Engineer: The target is a cell surface protein from Vibrionaceae: MFKYLFLITSFLLLGCQNNLGTEGLEYAKNPDGSYDKTIIVNYVGKEKNVIIPDYVTEIGYGAFRDYELTSVSIPNSVTEIGDYAFVYNQLTSVTIPDSVTKIGVWAFAVNQLTSVTIPDSLTKIEEGAFRGNELTSVTIPDSVTEIGEGAFYSNQLTSVTIPNSVTEIGDYAFRGNELTSVTIPDSVTKIRGWAFSGNKLTSVSIPNSVTEIGDGAFNDSVKIERR

The starting binder is a nanobody: QVQLVESGGGLAKPGGSLRLSCVATGTFRSIGDMGWYRQAPGKDRELVAEITRFGNTNYADSVKGRFTISRDDAKNAVYLQMSDLKSEDTAVYYCNIDPDVSFGGGYRSKSYWGQGTRVTVSS

Co-folded model of the target and the binder:
């Protein structure tokens, strides 16, 4: 399950440091034992308002897990946010830079986010990436083809915009929200189990392209209309 | 490991009331959504009520207006207040929760079910 790799990148950002970031950041090690300050792997500081230095390109696996963070400043140099990177914090907002091309499994799970702008470069919203927040709406970028298991489970969504690029909606993806309607695009072929259970839907129009509707994908009371 | 203990079932007369309780114990970080399901003899298990971590509720049409689900996160418990009971409410009632359990240095959600508590409504 662990595909976490230490990478030595061509972007050794030397000599352009204009901030040191919040004290307590820990960095990956290069093969020679020196530190690669482009990759944060842990946080041992006490500040709940974290500033990540502008030489960082990757926030590693679980780097800020369960630190009661209330805010984080993520610089435009960051391209990857790892699995569990900010899980179990108290973030009420976050600016995810356009440079970010990967947001990992459970990366922002169990925070207090009321909104989020998902970067246009993501091709998949990973398992649980935004589960257990307070999101009231979300727009999924046209780059996304897959919405992962539980990606938005247990939020407060009253609306969601699913783009024509999405082909698969994963197990539990929108379970436990407040949706009163949803448009399923013609691109979708799979709606997996419990994907929209626990919402406020009374009916849904399902395109003929959908060949798989998983068990419990909609509450029993929801009228399914094929188109 | 998580364990669920239901209680509060029993015999009731039509029009009566019962209160079901389900308490989760074990090692977990937090609990997301909680719910009650029921299974009458020879039938599939069906949703009765569910409640999100934010307190938003969803009810089966057959129980709406008669049953109330609630939760107490300090006790890791979910409750079902059943009122105006009818013979068709006779079933084994199961609680279901999705706690965040430790997994490989991170977390996962896994669905857990109680052993069931029987409710019998008869004249």
């Amino acid at each position: 399950m662990f595909k976490y790799l230490f990478l030595i990148t061509s972007f050794l950002l030397l000599g352009c440091q204009n901030n040191l970031g919040t004290e307590g950041l820990e960095y990956a090690k290069n093969p020679d034992g020196s530190y690669d300050k482009t990759i944060i792997v842990n946080y041992v500081g006490k500040e709940k308002n974290v500033i990540i230095p502008d030489y960082v390109t990757e926030i590693g696996y679980g780097a800020f897990r369960d630190y009661e963070l209330t805010s984080v400043s993520i610089p435009n140099s960051v391209t990857e946010i790892g699995d569990y990177a900010f899980v179990y914090n108290q973030l009420t907002s976050v600016t995810i830079p356009d440079s970010v091309t990967k947001i990992g499994v459970w990366a922002f799970a169990v925070n207090q986010l009321t909104s989020v702008t998902i970067p246009d470069s993501l091709t998949k919203i990973e398992e649980g990436a935004f589960r257990g927040n307070e999101l009231t709406s979300v727009t999924i970028p046209d780059s996304v083809t897959e919405i992962g298991e539980g990606a938005f489970y247990s939020n407060q969504l009253t609306s969601v915009t699913i783009p024509n690029s999405v082909t698969e909606i994963g197990d539990y993806a929108f379970r436990g929200n407040e949706l009163t309607s949803v448009t399923i695009p013609d691109s979708v072929t799979k709606i997996r189990g419990w994907a929209f259970s626990g919402n406020k839907l009374t009916s849904v129009s399902i395109p003929n392209s959908v060949t798989e509707i998983g068990d419990g994908a909609f509450n029993d009371s929801v009228k399914i209309e094929r188109r | 490991q998580v364990q669920l203990v239901e209680s509060g079932g029993g015999l009731a007369k039509p029009g009566g009331s019962l209160r079901l309780s389900c308490v989760a114990t074990g090692t977990f970080r937090s609990i997301g959504d909680m719910g009650w399901y029921r299974q009458a003899p020879g039938k599939d298990r069906e949703l009765v009520a569910e409640i999100t971590r934010f307190g938003n509720t969803n009810y089966a049409d057959s129980v709406k207006g008669r049953f109330t689900i609630s939760r107490d996160d300090a006790k890791n418990a979910v409750y079902l207040q059943m009122s105006d009971l009818k013979s068709e409410d006779t079933a084994v009632y199961y609680c279901n929760i999705d706690p965040d359990v430790s997994f490989g240095g991170g977390y996962r959600s896994k669905s857990y079910w109680g052993q069931g508590t029987r409710v019998t409504v008869s004249s």

Analyst: All structures and binding effects discussed here are predicted, not measured.

Engineer: Numbering the nanobody sequentially, the first trial makes Ser30→Thr, Asp33→Asn, Phe54→Leu and Tyr107→Gln. What happens?

Analyst: On the target, these positions respectively touch Tyr88; Tyr153 and Ser154; loops around Glu134 and Gln156; and an aromatic patch of Tyr84, Tyr88 and Trp106. The variant is predicted to bind far worse. It has no reliable pose; losing two contacting rings may matter, but no mutation is isolated.

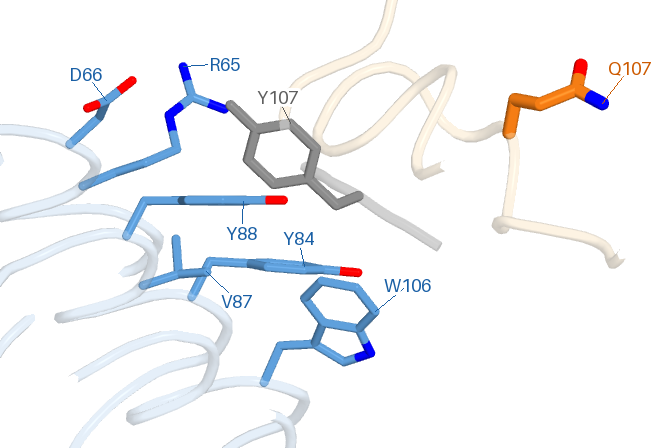
Tyr107→Gln, overlaid on the earlier pose, with the old side chain gray, the new orange and target residues, including Tyr84, Tyr88 and Trp106, blue. In every panel, a dashed line is a polar contact in that particular model; the text counts only contacts that most of the models share.

Engineer: What about Ser102→Glu and Ser109→Thr in the starting design's CDR3?

Analyst: Ser102 has no consistent partner, while Ser109 hydrogen-bonds to target Arg131. The pair brings a predicted gain and becomes the template for subsequent mutations. Glu102 forms a salt bridge with target Arg65, and Thr109 keeps the hydrogen bond while packing against Arg131. The added charge, the added methyl group or both could help.

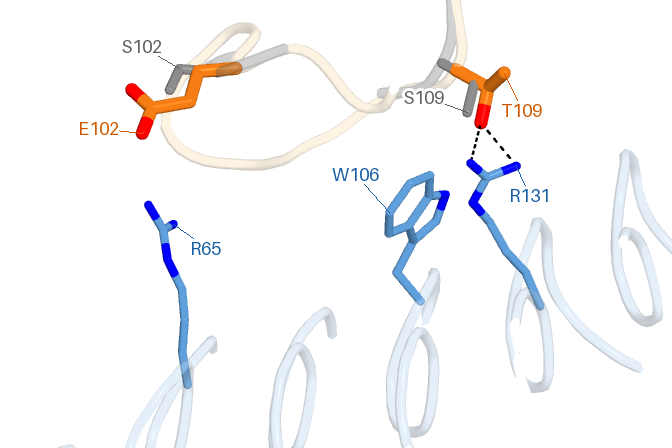
Ser102→Glu and Ser109→Thr with target Arg65, Trp106 and Arg131.

Engineer: And Glu102→Asp on that template?

Analyst: This shortens the acid paired with target Arg65. It is strongly disfavored by the calculation, leaving no dependable pose. Since the charge is unchanged, reach or geometry probably matters, though that hardly explains so large a loss when serine also supports a pose.

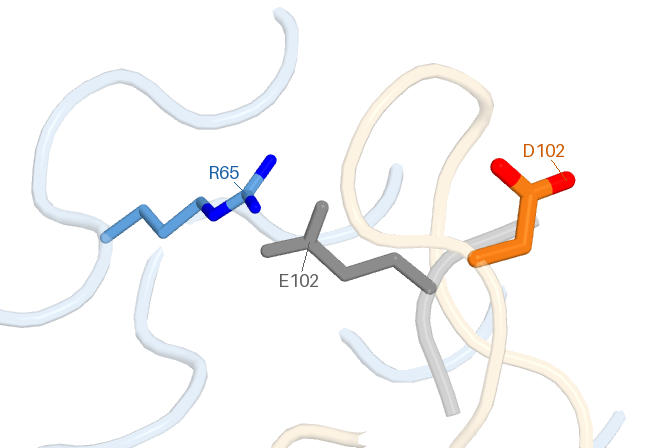
Glu102→Asp with target Arg65.

Engineer: How do Arg29→Lys, Phe54→Trp, Asn56→Lys and Gly105→Ser fare?

Analyst: Arg29 pairs with target Asp66, Phe54 lies against the target loops, Asn56 hydrogen-bonds to target Glu178, and Gly105's backbone bonds to target Tyr61 and Arg65. The predicted loss is large. With the pose uncertain, crowding at 54 or reduced flexibility at 105 are only possibilities.

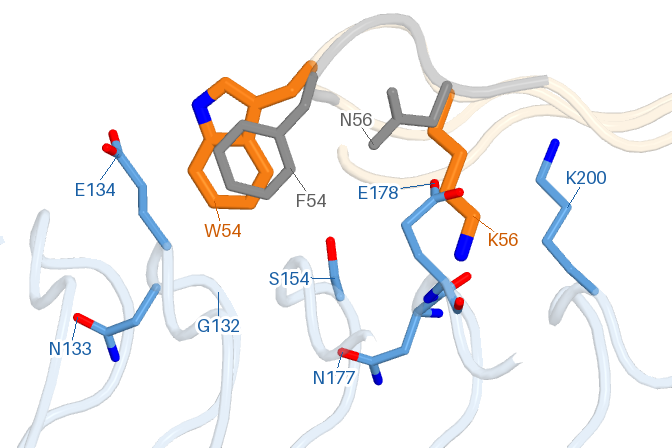
Phe54→Trp and Asn56→Lys, overlaid on the earlier pose, with target Glu134, Glu178 and Lys200.

Engineer: What about Phe54→His with Thr57→Ile?

Analyst: Phe54 contacts target Asn133, Glu134, Asn155 and Gln156, and Thr57's backbone bonds to target Lys200. These mutations are predicted to destabilize the complex greatly. No convincing pose emerges. Histidine's smaller, polar ring may pack less well, but isoleucine could equally be responsible.

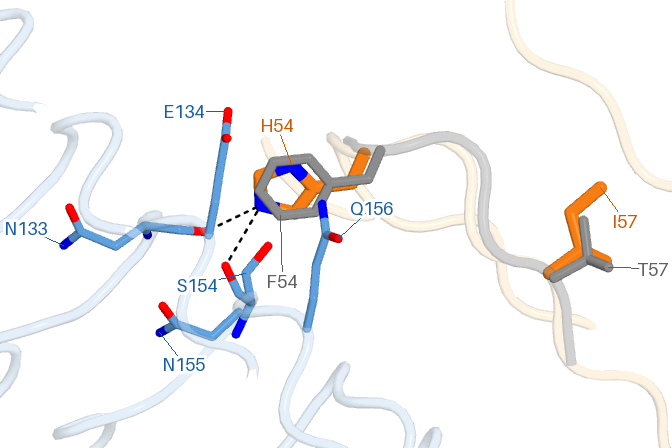
Phe54→His and Thr57→Ile with target Asn133, Glu134, Asn155 and Gln156.

Engineer: And Asp98→Ser alone?

Analyst: Asp98 makes a salt bridge to target Arg175 and a hydrogen bond to target Tyr153. Serine is predicted to be very damaging. It only grazes those residues, and binder Glu102 loses its bridge too. Although binder Glu50 picks up Arg175, that apparently cannot replace an acid at 98.

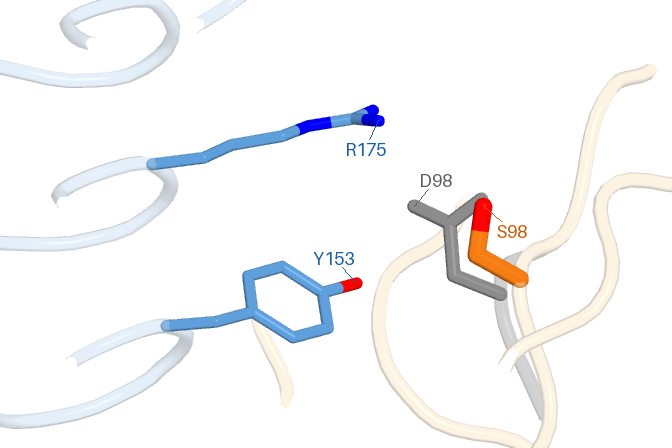
Asp98→Ser with target Tyr153 and Arg175.

Engineer: What comes of Arg53→Val, Gly104→Tyr, Gly105→Gln and Thr109→Gln?

Analyst: Arg53 hydrogen-bonds to target Ser154 and sits near the like charge of target Arg131, Thr109's partner. Gly104 brushes target Tyr61, to which Gly105 bonds. The combination is predicted to bind much worse. Its placement is unresolved; larger residues replacing both glycines might distort CDR3, and polar contacts may also be lost.

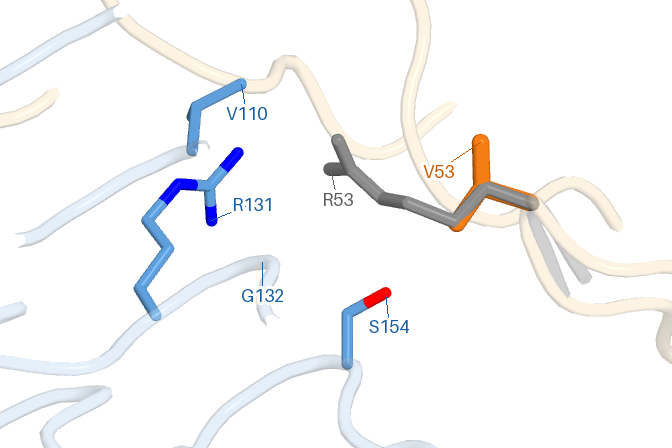
Arg53→Val, overlaid on the earlier pose, with target Arg131, Gly132 and Ser154.

Engineer: And Arg29→His, Arg53→Leu, Phe54→Leu and Gly105→His?

Analyst: Their target partners include Asp66, Ser154, Glu134 and Tyr61, respectively. The calculation strongly disfavors this set and gives no trustworthy pose. Removing two arginines plausibly costs a salt bridge and a hydrogen bond, but the four effects cannot be separated.

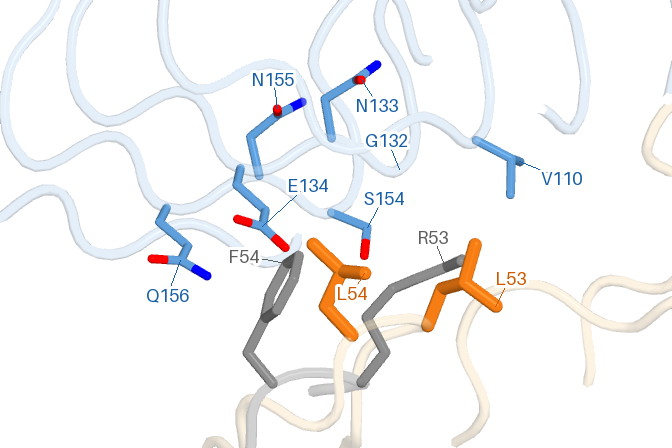
Arg53→Leu and Phe54→Leu with target Gly132, Glu134, Ser154 and Gln156.

Engineer: How about Ser30→Leu, Asp33→Phe, Asp98→Glu and Tyr107→Phe?

Analyst: Ser30 touches target Tyr88, Asp33 meets target Tyr153 and Ser154, Asp98 pairs with target Arg175, and Tyr107 covers the aromatic patch. This variant is predicted to bind far better and becomes the template. Leu30 now rests against target Val110 and Gly132, while Phe33 spans target Tyr153, Arg175, Gly176 and Gly198. Glu98 keeps the bridge, and Phe107 keeps the aromatic contacts without a hydroxyl. Binder Arg53 also gains a bond to target Gly132's backbone. Added hydrophobic packing probably helps, though no single mutation can take the credit.

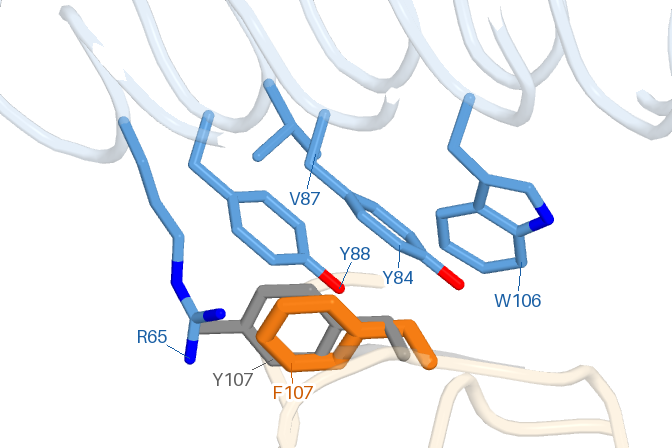
Tyr107→Phe with target Arg65, Tyr84, Tyr88 and Trp106.

Engineer: What follows from Leu30→Asn, Arg53→Tyr, Gly106→Leu and Phe107→Ile?

Analyst: Leu30 and Phe107 pack as just described, Arg53 bonds to the target backbone, and Gly106 skims target Tyr61 and Tyr84. The result is a large predicted loss. The pose shifts: Asn30 bonds to target Asp66, Tyr53 meets target Tyr88, and Leu106 touches target Tyr61. Ile107 contacts target Tyr61 and Arg65 but leaves the aromatic patch. These new contacts seemingly cannot make up for the old ones.

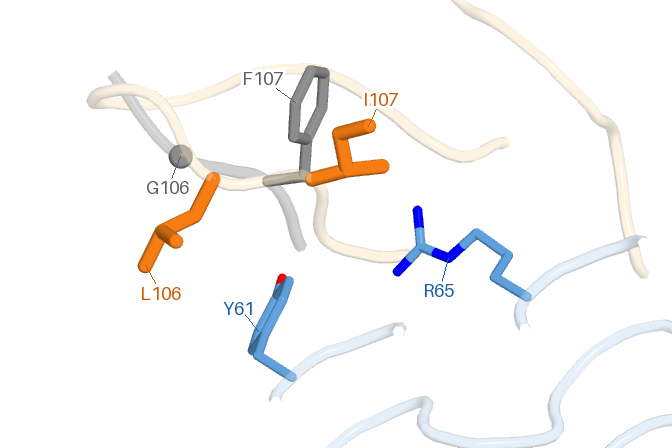
Phe107→Ile and Gly106→Leu with target Tyr61 and Arg65, the old binder overlaid on the new pose.

Engineer: And Phe33→Met?

Analyst: The ring lies across target Tyr153, Arg175, Gly176 and Gly198. Methionine is predicted to be advantageous and joins the template. It gives up Gly198, keeps the other three and adds a backbone hydrogen bond to Tyr153. Binder Glu50 and Asn58 gain bonds to target Asn219 and Asn199, respectively. A flexible hydrophobic chain may let neighboring residues settle closer.

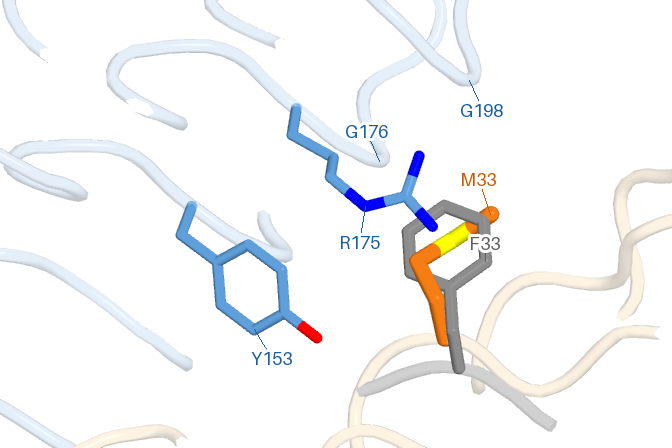
Phe33→Met with target Tyr153, Arg175, Gly176 and Gly198.

Engineer: What does Arg29→Lys do by itself?

Analyst: Arg29 bridges to target Asp66 and leans on target Tyr88. Lysine is predicted to be tolerated, with essentially no change, so the template keeps arginine. Both contacts survive, although binder Gly105 loses its bond to target Arg65. Either long, positive side chain appears to serve.

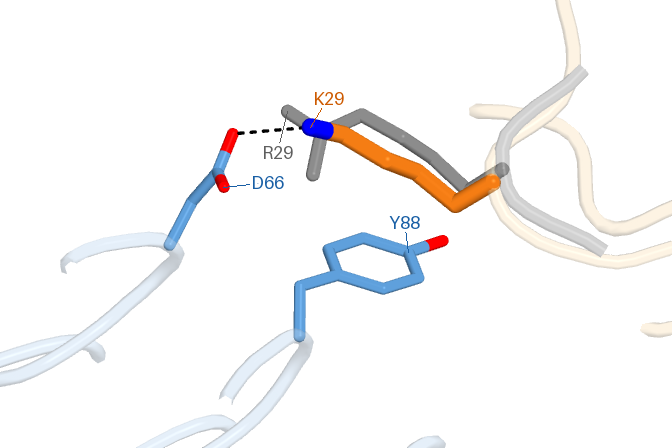
Arg29→Lys with target Asp66 and Tyr88.

Engineer: And Arg53→Asn?

Analyst: Arg53 hydrogen-bonds to the backbones of target Gly132, Asn133 and Ser154, and to Ser154's side chain. The mutation is predicted to destabilize the complex. Asparagine retains only a bond to Ser154, and the recently gained bonds from binder Glu50 and Asn58 disappear. It is probably too short to link both target loops.

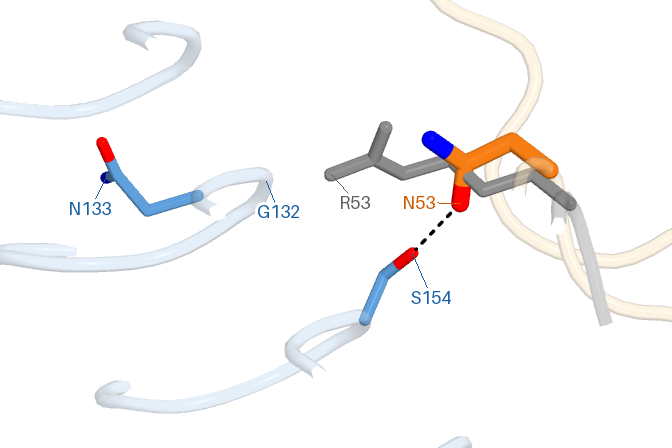
Arg53→Asn with target Gly132, Asn133 and Ser154.

Engineer: What about Phe54→Gly with Asp100→Asn?

Analyst: Phe54 rests on target Glu134, Asn155 and Gln156. Asp100 bridges to target Arg131, bonds to target Tyr88 and touches target Trp106. The pair is predicted to bind worse. Gly54 scarcely reaches Gln156, while Asn100 keeps Trp106, loses the Tyr88 bond and holds Arg131 by a hydrogen bond alone. Binder Arg53 trades its bond to target Gly132 for a bridge to Glu134. Lost packing, lost charge or both could explain the result.

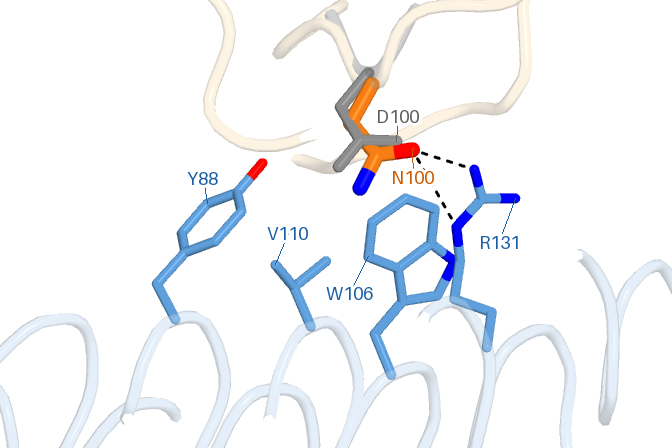
Asp100→Asn with target Tyr88, Trp106 and Arg131.

Engineer: Which design is best overall?

Analyst: The template carrying Ser30→Leu, Asp33→Met, Asp98→Glu, Ser102→Glu, Tyr107→Phe and Ser109→Thr is predicted to bind far better than the start, with a confidently modelled interface: QVQLVESGGGLAKPGGSLRLSCVATGTFRLIGMMGWYRQAPGKDRELVAEITRFGNTNYADSVKGRFTISRDDAKNAVYLQMSDLKSEDTAVYYCNIEPDVEFGGGFRTKSYWGQGTRVTVSS

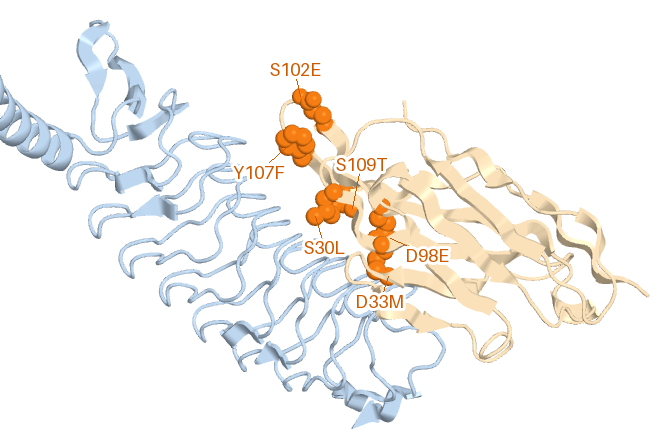
The final complex, with the target pale blue, the binder pale orange and side chains that differ from the start as orange spheres.

Engineer: What does this target want from a binder?

Analyst: The predictions favor acids facing the target's arginines: binder Glu50 and Glu98 at Arg175, and binder Asp100 at Arg131, which binder Thr109 also bonds. The evidence for an acid is clearest at 98. Glutamate is favored over aspartate at 102, although its bridge is not among the final contacts. Binder position 29 suits arginine or lysine opposite target Asp66, while 53 favors arginine's long reach to the target backbone.

The favored packing comes from binder Leu30, Met33, Phe54 and Phe107, though only methionine's advantage is isolated. The predictions argue against removing the acid at 98 or shortening Arg53. They also suggest keeping Phe54, Gly105 and a ring at 107, more tentatively, because those losses always involve other mutations.